# Fitting a nanobody to an acyl-CoA thioester hydrolase

The target is an acyl-CoA thioester hydrolase from Gammaproteobacteria: MQNPIHQYDFRVYYEDTDAGGIVYYANYLKFLERARTEWLRSFGIEQHGLLEQNIGFVVKRVEMDYIAAAKFDDVLHVNTQIIELKRASMLFKQQIINSNNISLVSAQIRVACVDLKKMKPIAIPAFILGEISSVI

The starting binder is a 118-residue nanobody: EVQLVESGGGLVQPGGSLRLSCTASGMSGEPATTGWYRQAPGNQRELAATIDKYGHTYYADSVKGRFTISRDKNTVYLQMNSLKPEDTAVYYCHLTDFDEDDIVDAYWGQGTQVTVSS

The two are predicted to dock like this:
Amino acid sequence: MQNPIHQYDFRVYYEDTDAGGIVYYANYLKFLERARTEWLRSFGIEQHGLLEQNIGFVVKRVEMDYIAAAKFDDVLHVNTQIIELKRASMLFKQQIINSNNISLVSAQIRVACVDLKKMKPIAIPAFILGEISSVI
Amino acid sequence: EVQLVESGGGLVQPGGSLRLSCTASGMSGEPATTGWYRQAPGNQRELAATIDKYGHTYYADSVKGRFTISRDKNTVYLQMNSLKPEDTAVYYCHLTDFDEDDIVDAYWGQGTQVTVSS
């Protein structure tokens, strides 16, 4: 059984692009991060509350394929799927497609749960682990 | 093989109390977290309460102050007080633990019906 896919939609603005009107390659990471934030929010988990407890999620590894360019004013769809849940980390499969259903980016991203004061790995809080594992 | 057995559901009048229990068997140790979820007809399954192996608890706002989750070894209890008709649902025990590679293992009970009506 496949884990659920969460979809996050947004429009490309000038601030996201270089002089040629094409999304600067590093900005795709920001789009992926926003999508993961909304994925977590869909479980009722808001990261600002976690920050108050010095709990954060940080990227440990990114594998990304740039398949085709996104342009100014494109509407993009980011698909997010968790493919591995571990004690202190999560592995995401994410894809960005445009309004013509053309794949632009394919990525796998590992995120670790950390104590933000010490910047050391910690276990994912039990209620978060429970919420995520309840749907996979 | 891990198995979860829920008990304690039933029919109760508004304002009444019930105590659910969930016993895990086939575990080699205490699970990392155990929780109670509930699902009313036509609704998505929602978290009611969780407890980890260190005793830290979390409650959904809808049950906070009325429900108490507690743990005794491999059995987790949900004391439900001041029950309301909107608490009517099938209550599921959900347990998480980790394998030797720290990958999450998760298990569901079969559910126990709680009905609150006059």

The site has two parts. One is a target strand, Glu84, Leu85 and Lys86, leading to Arg87 in a loop. The nanobody's CDR3 lies alongside it, with Asp102 and Val104 making backbone-to-backbone hydrogen bonds. The other is a helical stretch from Ala126 to Ser134, whose hydrophobic and polar residues meet the binder's CDR2, CDR3 and framework.

Residues are numbered sequentially along each chain, without an antibody scheme. All structures and outcomes here come from comparing computed models, and none is measured. Each trial mutates the best design so far, called the incumbent.

## 1. V104A

Carrying V104A, the binder is predicted to bind better than the starting design. In CDR3, Val104 rests against target Leu85, Lys86 and Leu129. Alanine keeps the backbone hydrogen bond and packing with Leu85 but lets go of the others. Meanwhile, binder Thr33 and Thr96 reach target Leu129, and Thr96 hydrogen-bonds to target Ser133. The smaller side chain may let the binder settle closer to the helix. V104A carries forward.

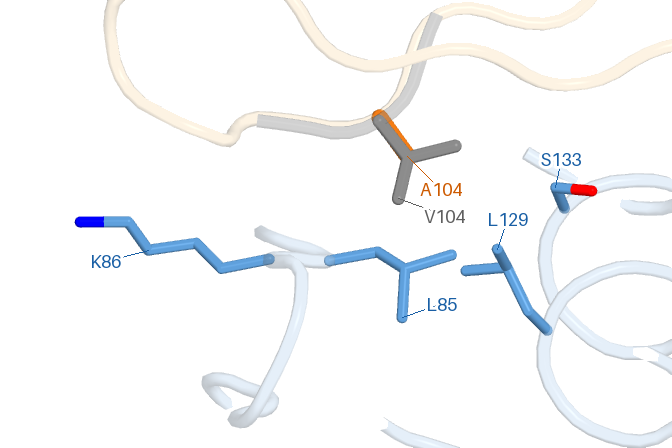
V104A with target Leu85, Lys86, Leu129 and Ser133, showing the old side chain in gray, the new in orange and the target's residues in blue. These views use one predicted model apiece and draw its polar contacts as dashes; the discussion ignores those that don't recur across predictions.

## 2. Y58H, F98I, I103Y and D105T

At a glance, Y58H, F98I, I103Y and D105T together seem to help predicted binding. In CDR3, Tyr103 keeps isoleucine's packing against target Glu84 and Lys86 and adds a hydrogen bond to Glu84. Binder Ile98 holds target Arg87 but loses Leu129, as does binder Thr33. In CDR2, His58 still meets target Phe127, while binder position 105 stays out of contact.

The new hydrogen bond is a plausible contributor, though no mutation is tested alone. All four join the incumbent.

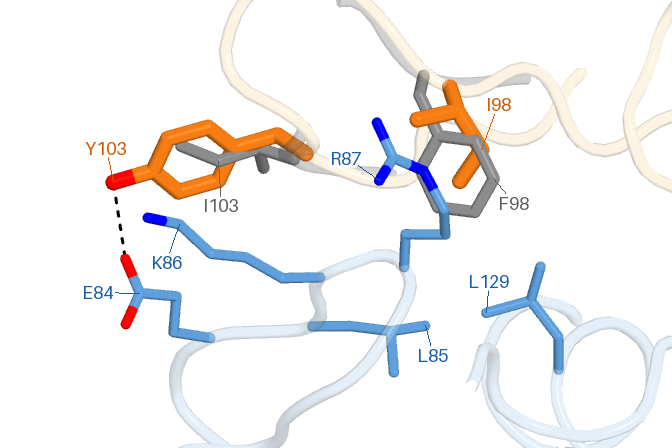
I103Y and F98I with target Glu84, Leu85, Lys86, Arg87 and Leu129.

## 3. T33N, D52S, D102S and Y103F

The combination of T33N, D52S, D102S and Y103F seems to hurt predicted binding badly. The variant cannot be placed reliably, so only the old contacts offer clues. Binder Thr33 (CDR1) and Asp52 (CDR2) touch target Ala126, and binder Asp102 forms a salt bridge with target Arg87. Serine lacks the charge for that bridge, and phenylalanine lacks the hydroxyl that Tyr103 can offer target Glu84. Any of these changes could matter. The incumbent stays.

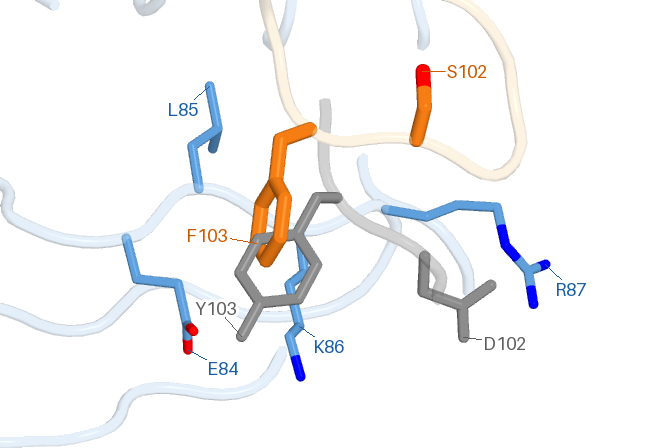
Y103F and D102S beside target Glu84 through Arg87.

## 4. T33E, H94F, D102N and Y103E

T33E, H94F, D102N and Y103E give a far worse predicted binder, and are dropped. No trustworthy pose emerges. In the incumbent, His94 of CDR3 sits against target Gly130, Ser133 and Ser134, a patch that may not suit phenylalanine. Binder Glu103 could repel target Glu84, Asn102 removes the charge facing target Arg87, and Glu33 brings an acid to nonpolar target Ala126. These possible causes cannot be separated.

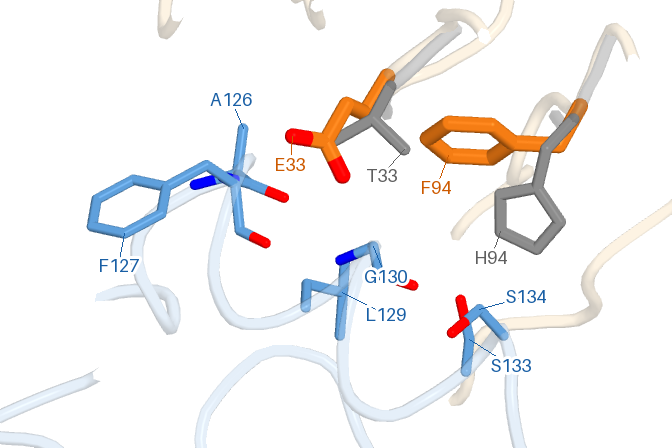
T33E and H94F laid onto the incumbent's pose, with target residues including Ala126, Gly130, Ser133 and Ser134.

## 5. H94F, T96I and I98V

The sequence containing H94F, T96I and I98V is expected to bind much more loosely, so the incumbent stands. The variant's placement is uncertain. In CDR3, Thr96 touches target Leu129 and hydrogen-bonds to Ser133, a bond isoleucine's side chain cannot make. Val98 shortens the side chain facing target Arg87. H94F now appears in two losing sets, which makes it suspect without establishing blame.

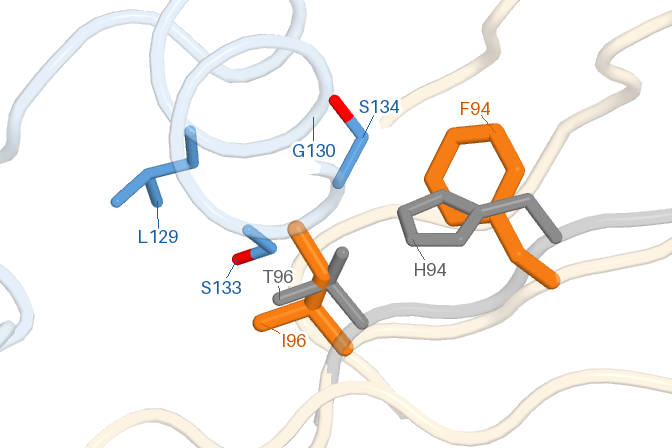
T96I and H94F with target Leu129, Gly130, Ser133 and Ser134.

## 6. G29S, D52Y, H58Y and Y103F

Carrying G29S, D52Y, H58Y and Y103F, the binder is severely impaired in modelled binding, and the set is discarded. There is no dependable pose to inspect. Gly29 in CDR1 has no lasting target contact to lose, and Tyr58 restores the starting residue. Crowding between binder Tyr52 and target Ala126 is one possible cause, and losing the hydrogen bond to target Glu84 is another.

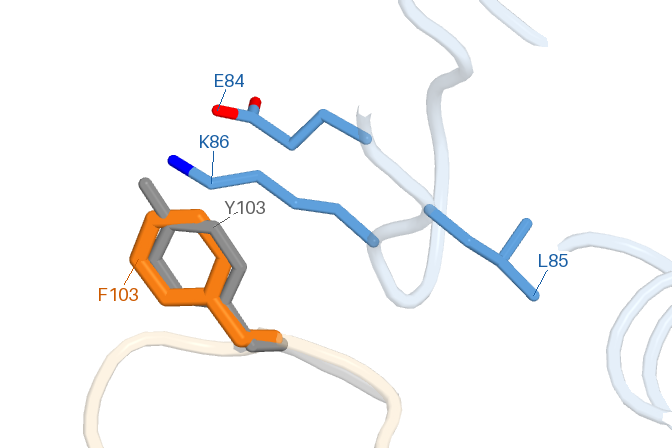
Y103F beside target Glu84, Leu85 and Lys86.

## 7. D101P

The D101P change seems to do great harm to predicted binding and is not kept. Binder Asp101 only grazes target Lys86, yet with proline the model finds no convincing complex. Proline restricts the backbone and removes the aspartate's charge. Either change might disturb the adjoining stretch of CDR3 that pairs with the target strand.

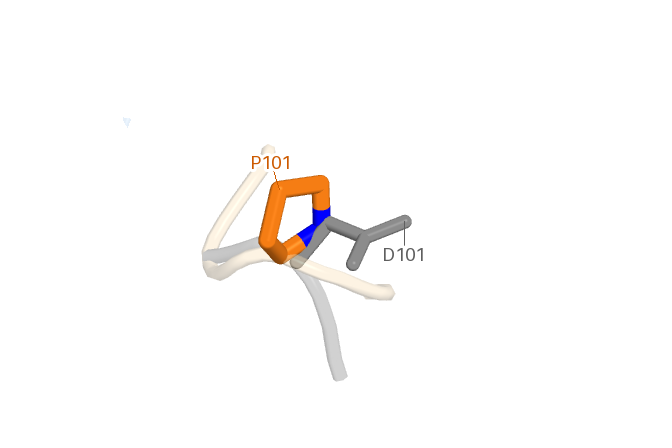
D101P, with no target residue near enough to draw.

## 8. T33I, Y54D and A106G

T33I, Y54D and A106G make a better predicted binder. Where binder Thr33 touches only target Ala126, isoleucine also reaches Leu129, a sensible hydrophobic match. Position 54 in CDR2 stays out of contact, and Gly106 in CDR3 gives up most of alanine's contact with target Ser133.

Elsewhere, binder Thr50 gains target Phe127, binder Ala104 gains target Leu129, and framework Trp108 hydrogen-bonds to the backbone of target Ser134. Binder Asp52 and Thr96 lose their packing against target Ala126 and Leu129, respectively. Credit belongs to the whole set, which carries forward.

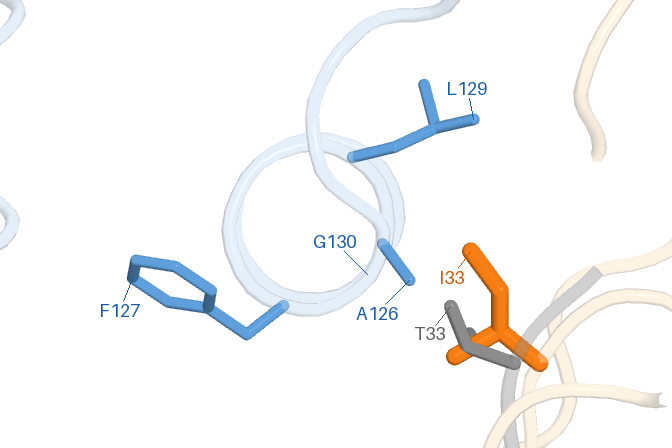
T33I with target Ala126, Phe127, Leu129 and Gly130.

## 9. H56D

The sequence containing H56D is predicted to bind about as tightly as the incumbent. Neither histidine nor aspartate at this CDR2 position consistently touches the target, which may be why the added charge matters little. His56 stays.

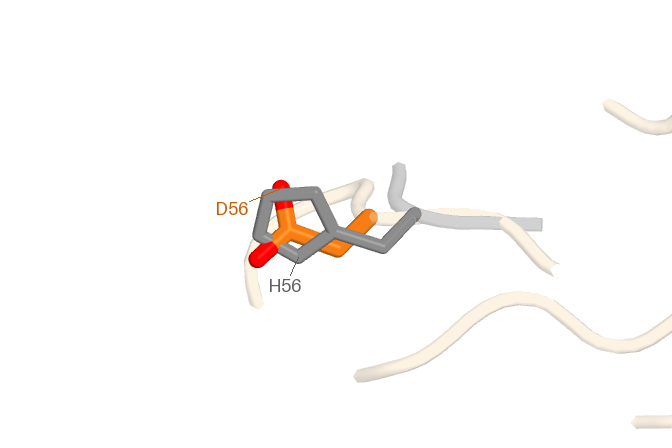
H56D, with no target residue close enough to show.

## 10. G106K

Carrying G106K, the binder falls far behind the incumbent in predicted binding. Glycine just brushes target Ser133, whereas lysine lies against Ser133 and Ile136 and hydrogen-bonds to the latter's backbone. Binder Asp52, Thr96 and Ile98 also regain helix contacts.

However, binder Ile33 loses target Leu129, binder Thr50 loses target Phe127, and framework Tyr37 loses its hydrogen bond to the backbone of target Glu131. The long side chain may shift the binder away from more valuable contacts. Gly106 stays.

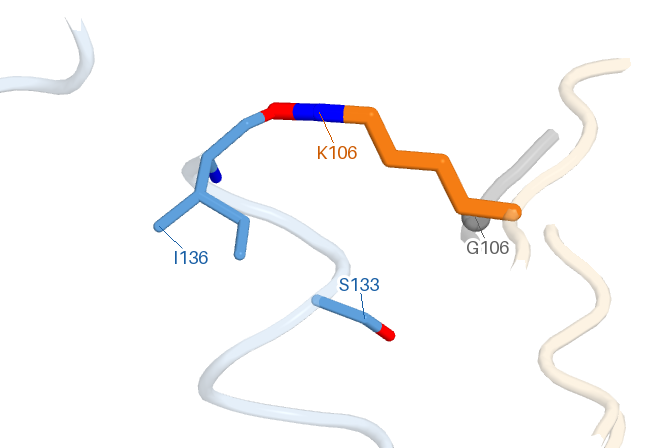
G106K with target Ser133 and Ile136.

## 11. T34M

On a quick look, T34M seems roughly neutral for predicted binding. This CDR1 position sits next to Ile33, but neither threonine nor methionine engages the target. Binder Thr96 picks up packing against target Ser133 without a clear benefit, and the incumbent remains.

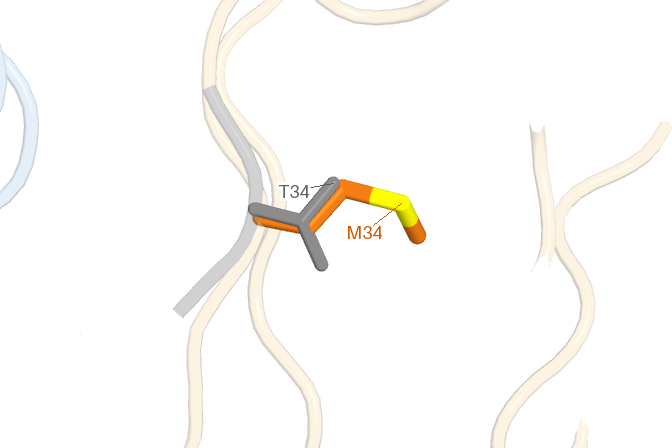
T34M, with no target residue in drawing range.

## 12. D52Y

The D52Y change seems to hurt modelled binding sharply. Binder Asp52 hardly reaches target Ala126, while tyrosine presses against both Ala126 and Phe127. But framework Tyr37 loses its hydrogen bonds to the backbone of target Gly130 and Glu131, and framework Leu47 loses contact with Glu131. The bulky ring plausibly levers the framework off the helix. Asp52 stays.

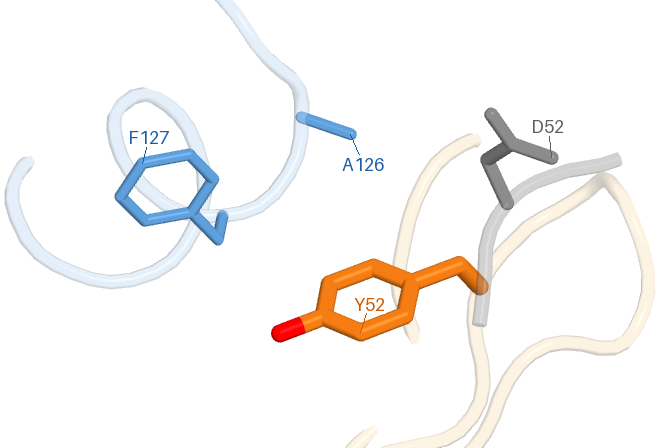
D52Y with target Ala126 and Phe127.

## 13. P31R

P31R yields a better predicted binder and joins the incumbent. Pro31 in CDR1 has no persistent target contact, and arginine puts a positive charge near target Arg87, which would ordinarily be unfavorable. Binder Thr96 gains packing against target Ser133, but it also does so with the neutral T34M. The contacts do not explain this gain.

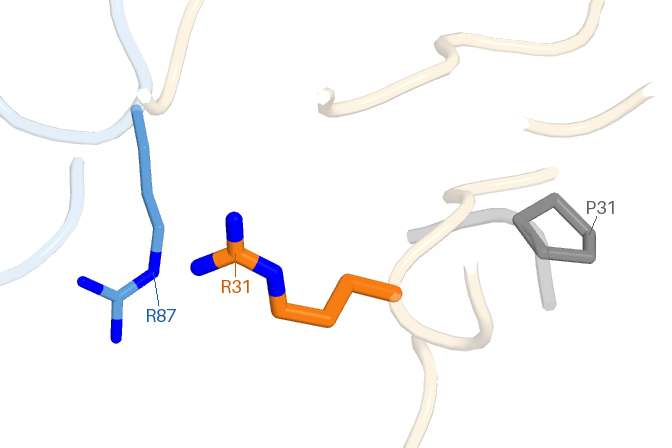
P31R near target Arg87, with the old binder laid onto the new pose.

## 14. D101I

The sequence containing D101I is expected to bind more loosely and is set aside. Both residues merely skim target Lys86, so direct contacts give no explanation. Since proline also loses here, aspartate may help support the shape or solvation of CDR3.

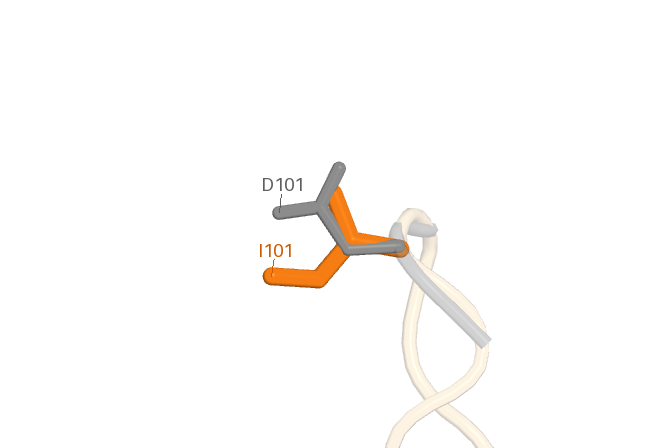
D101I, with no target residue near enough to appear.

## 15. T50I, I98T, D101I and G106S

Carrying T50I, I98T, D101I and G106S, the binder is predicted to be greatly impaired, leaving the incumbent in place. The bound arrangement is unresolved. In CDR2, Ile50 adds bulk beside target Phe127. In CDR3, Thr98 offers target Arg87 less nonpolar surface, and Ser106 adds a side chain near target Ser133. D101I is unfavorable alone, but the others' shares are unknown.

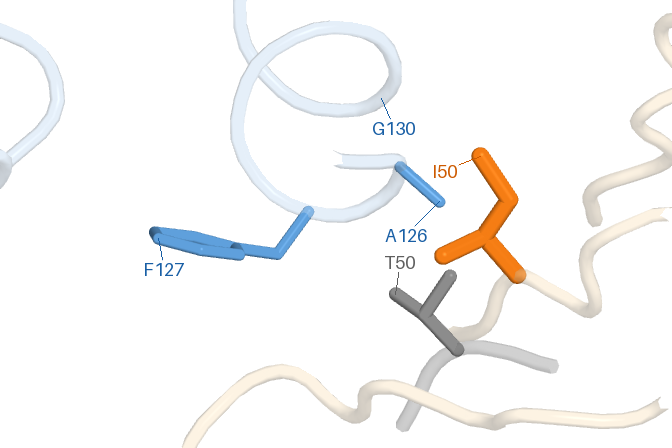
T50I with target Ala126, Phe127 and Gly130.

## 16. Y103H

At first pass, Y103H seems to leave predicted binding about the same. Like tyrosine, histidine lies against target Glu84 and Lys86 and hydrogen-bonds to Glu84, suggesting that either polar ring can serve. Tyr103 stays.

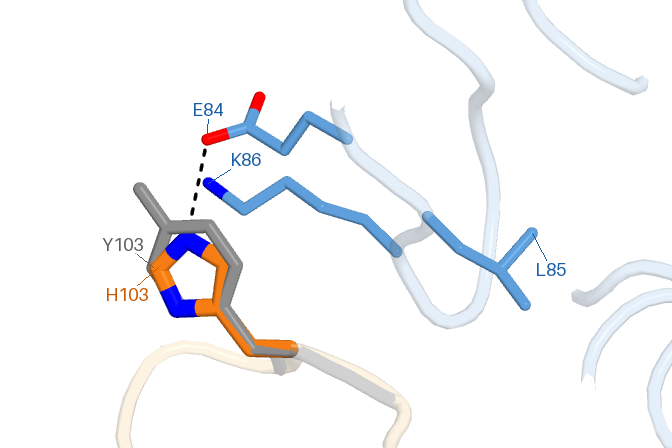
Y103H beside target Glu84, Leu85 and Lys86.

## The final design

The best design carries P31R, T33I, Y54D, Y58H, F98I, I103Y, V104A, D105T and A106G. Its interface is modelled with confidence, and its predicted binding is far better than the starting design's.

Its sequence is: EVQLVESGGGLVQPGGSLRLSCTASGMSGERAITGWYRQAPGNQRELAATIDKDGHTHYADSVKGRFTISRDKNTVYLQMNSLKPEDTAVYYCHLTDIDEDDYATGYWGQGTQVTVSS

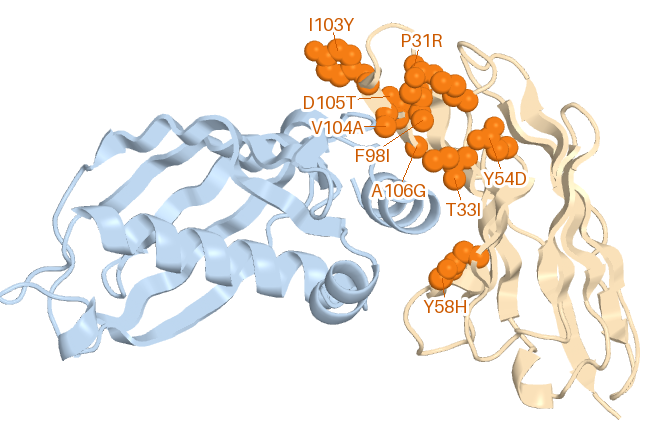
The final complex, with the target pale blue, the binder pale orange and side chains that differ from the start as orange spheres.

## What this target wants

Along the target strand, the predictions favor backbone pairing from binder Asp102 and Ala104 to target Arg87 and Leu85. Alanine does better than valine at binder position 104, and a hydrogen-bonding ring, tyrosine or histidine, suits position 103 opposite target Glu84.

On the helix, the favored design covers hydrophobic target Ala126, Phe127 and Leu129 with binder Ile33, Thr50 and His58. Binder Tyr37, His94, Thr96 and Trp108 meet the more polar end with side chains that can both pack and hydrogen-bond, while binder Leu47 rests against target Glu131. None of these positions is varied alone, so their individual preferences are less certain.

The predictions argue against tyrosine at binder position 52, lysine at 106, and proline or isoleucine in place of Asp101. They favor arginine over proline at 31, for unclear reasons. Above all, they discourage bulk that gains local contacts while costing framework Tyr37 its hydrogen bonding to the target backbone.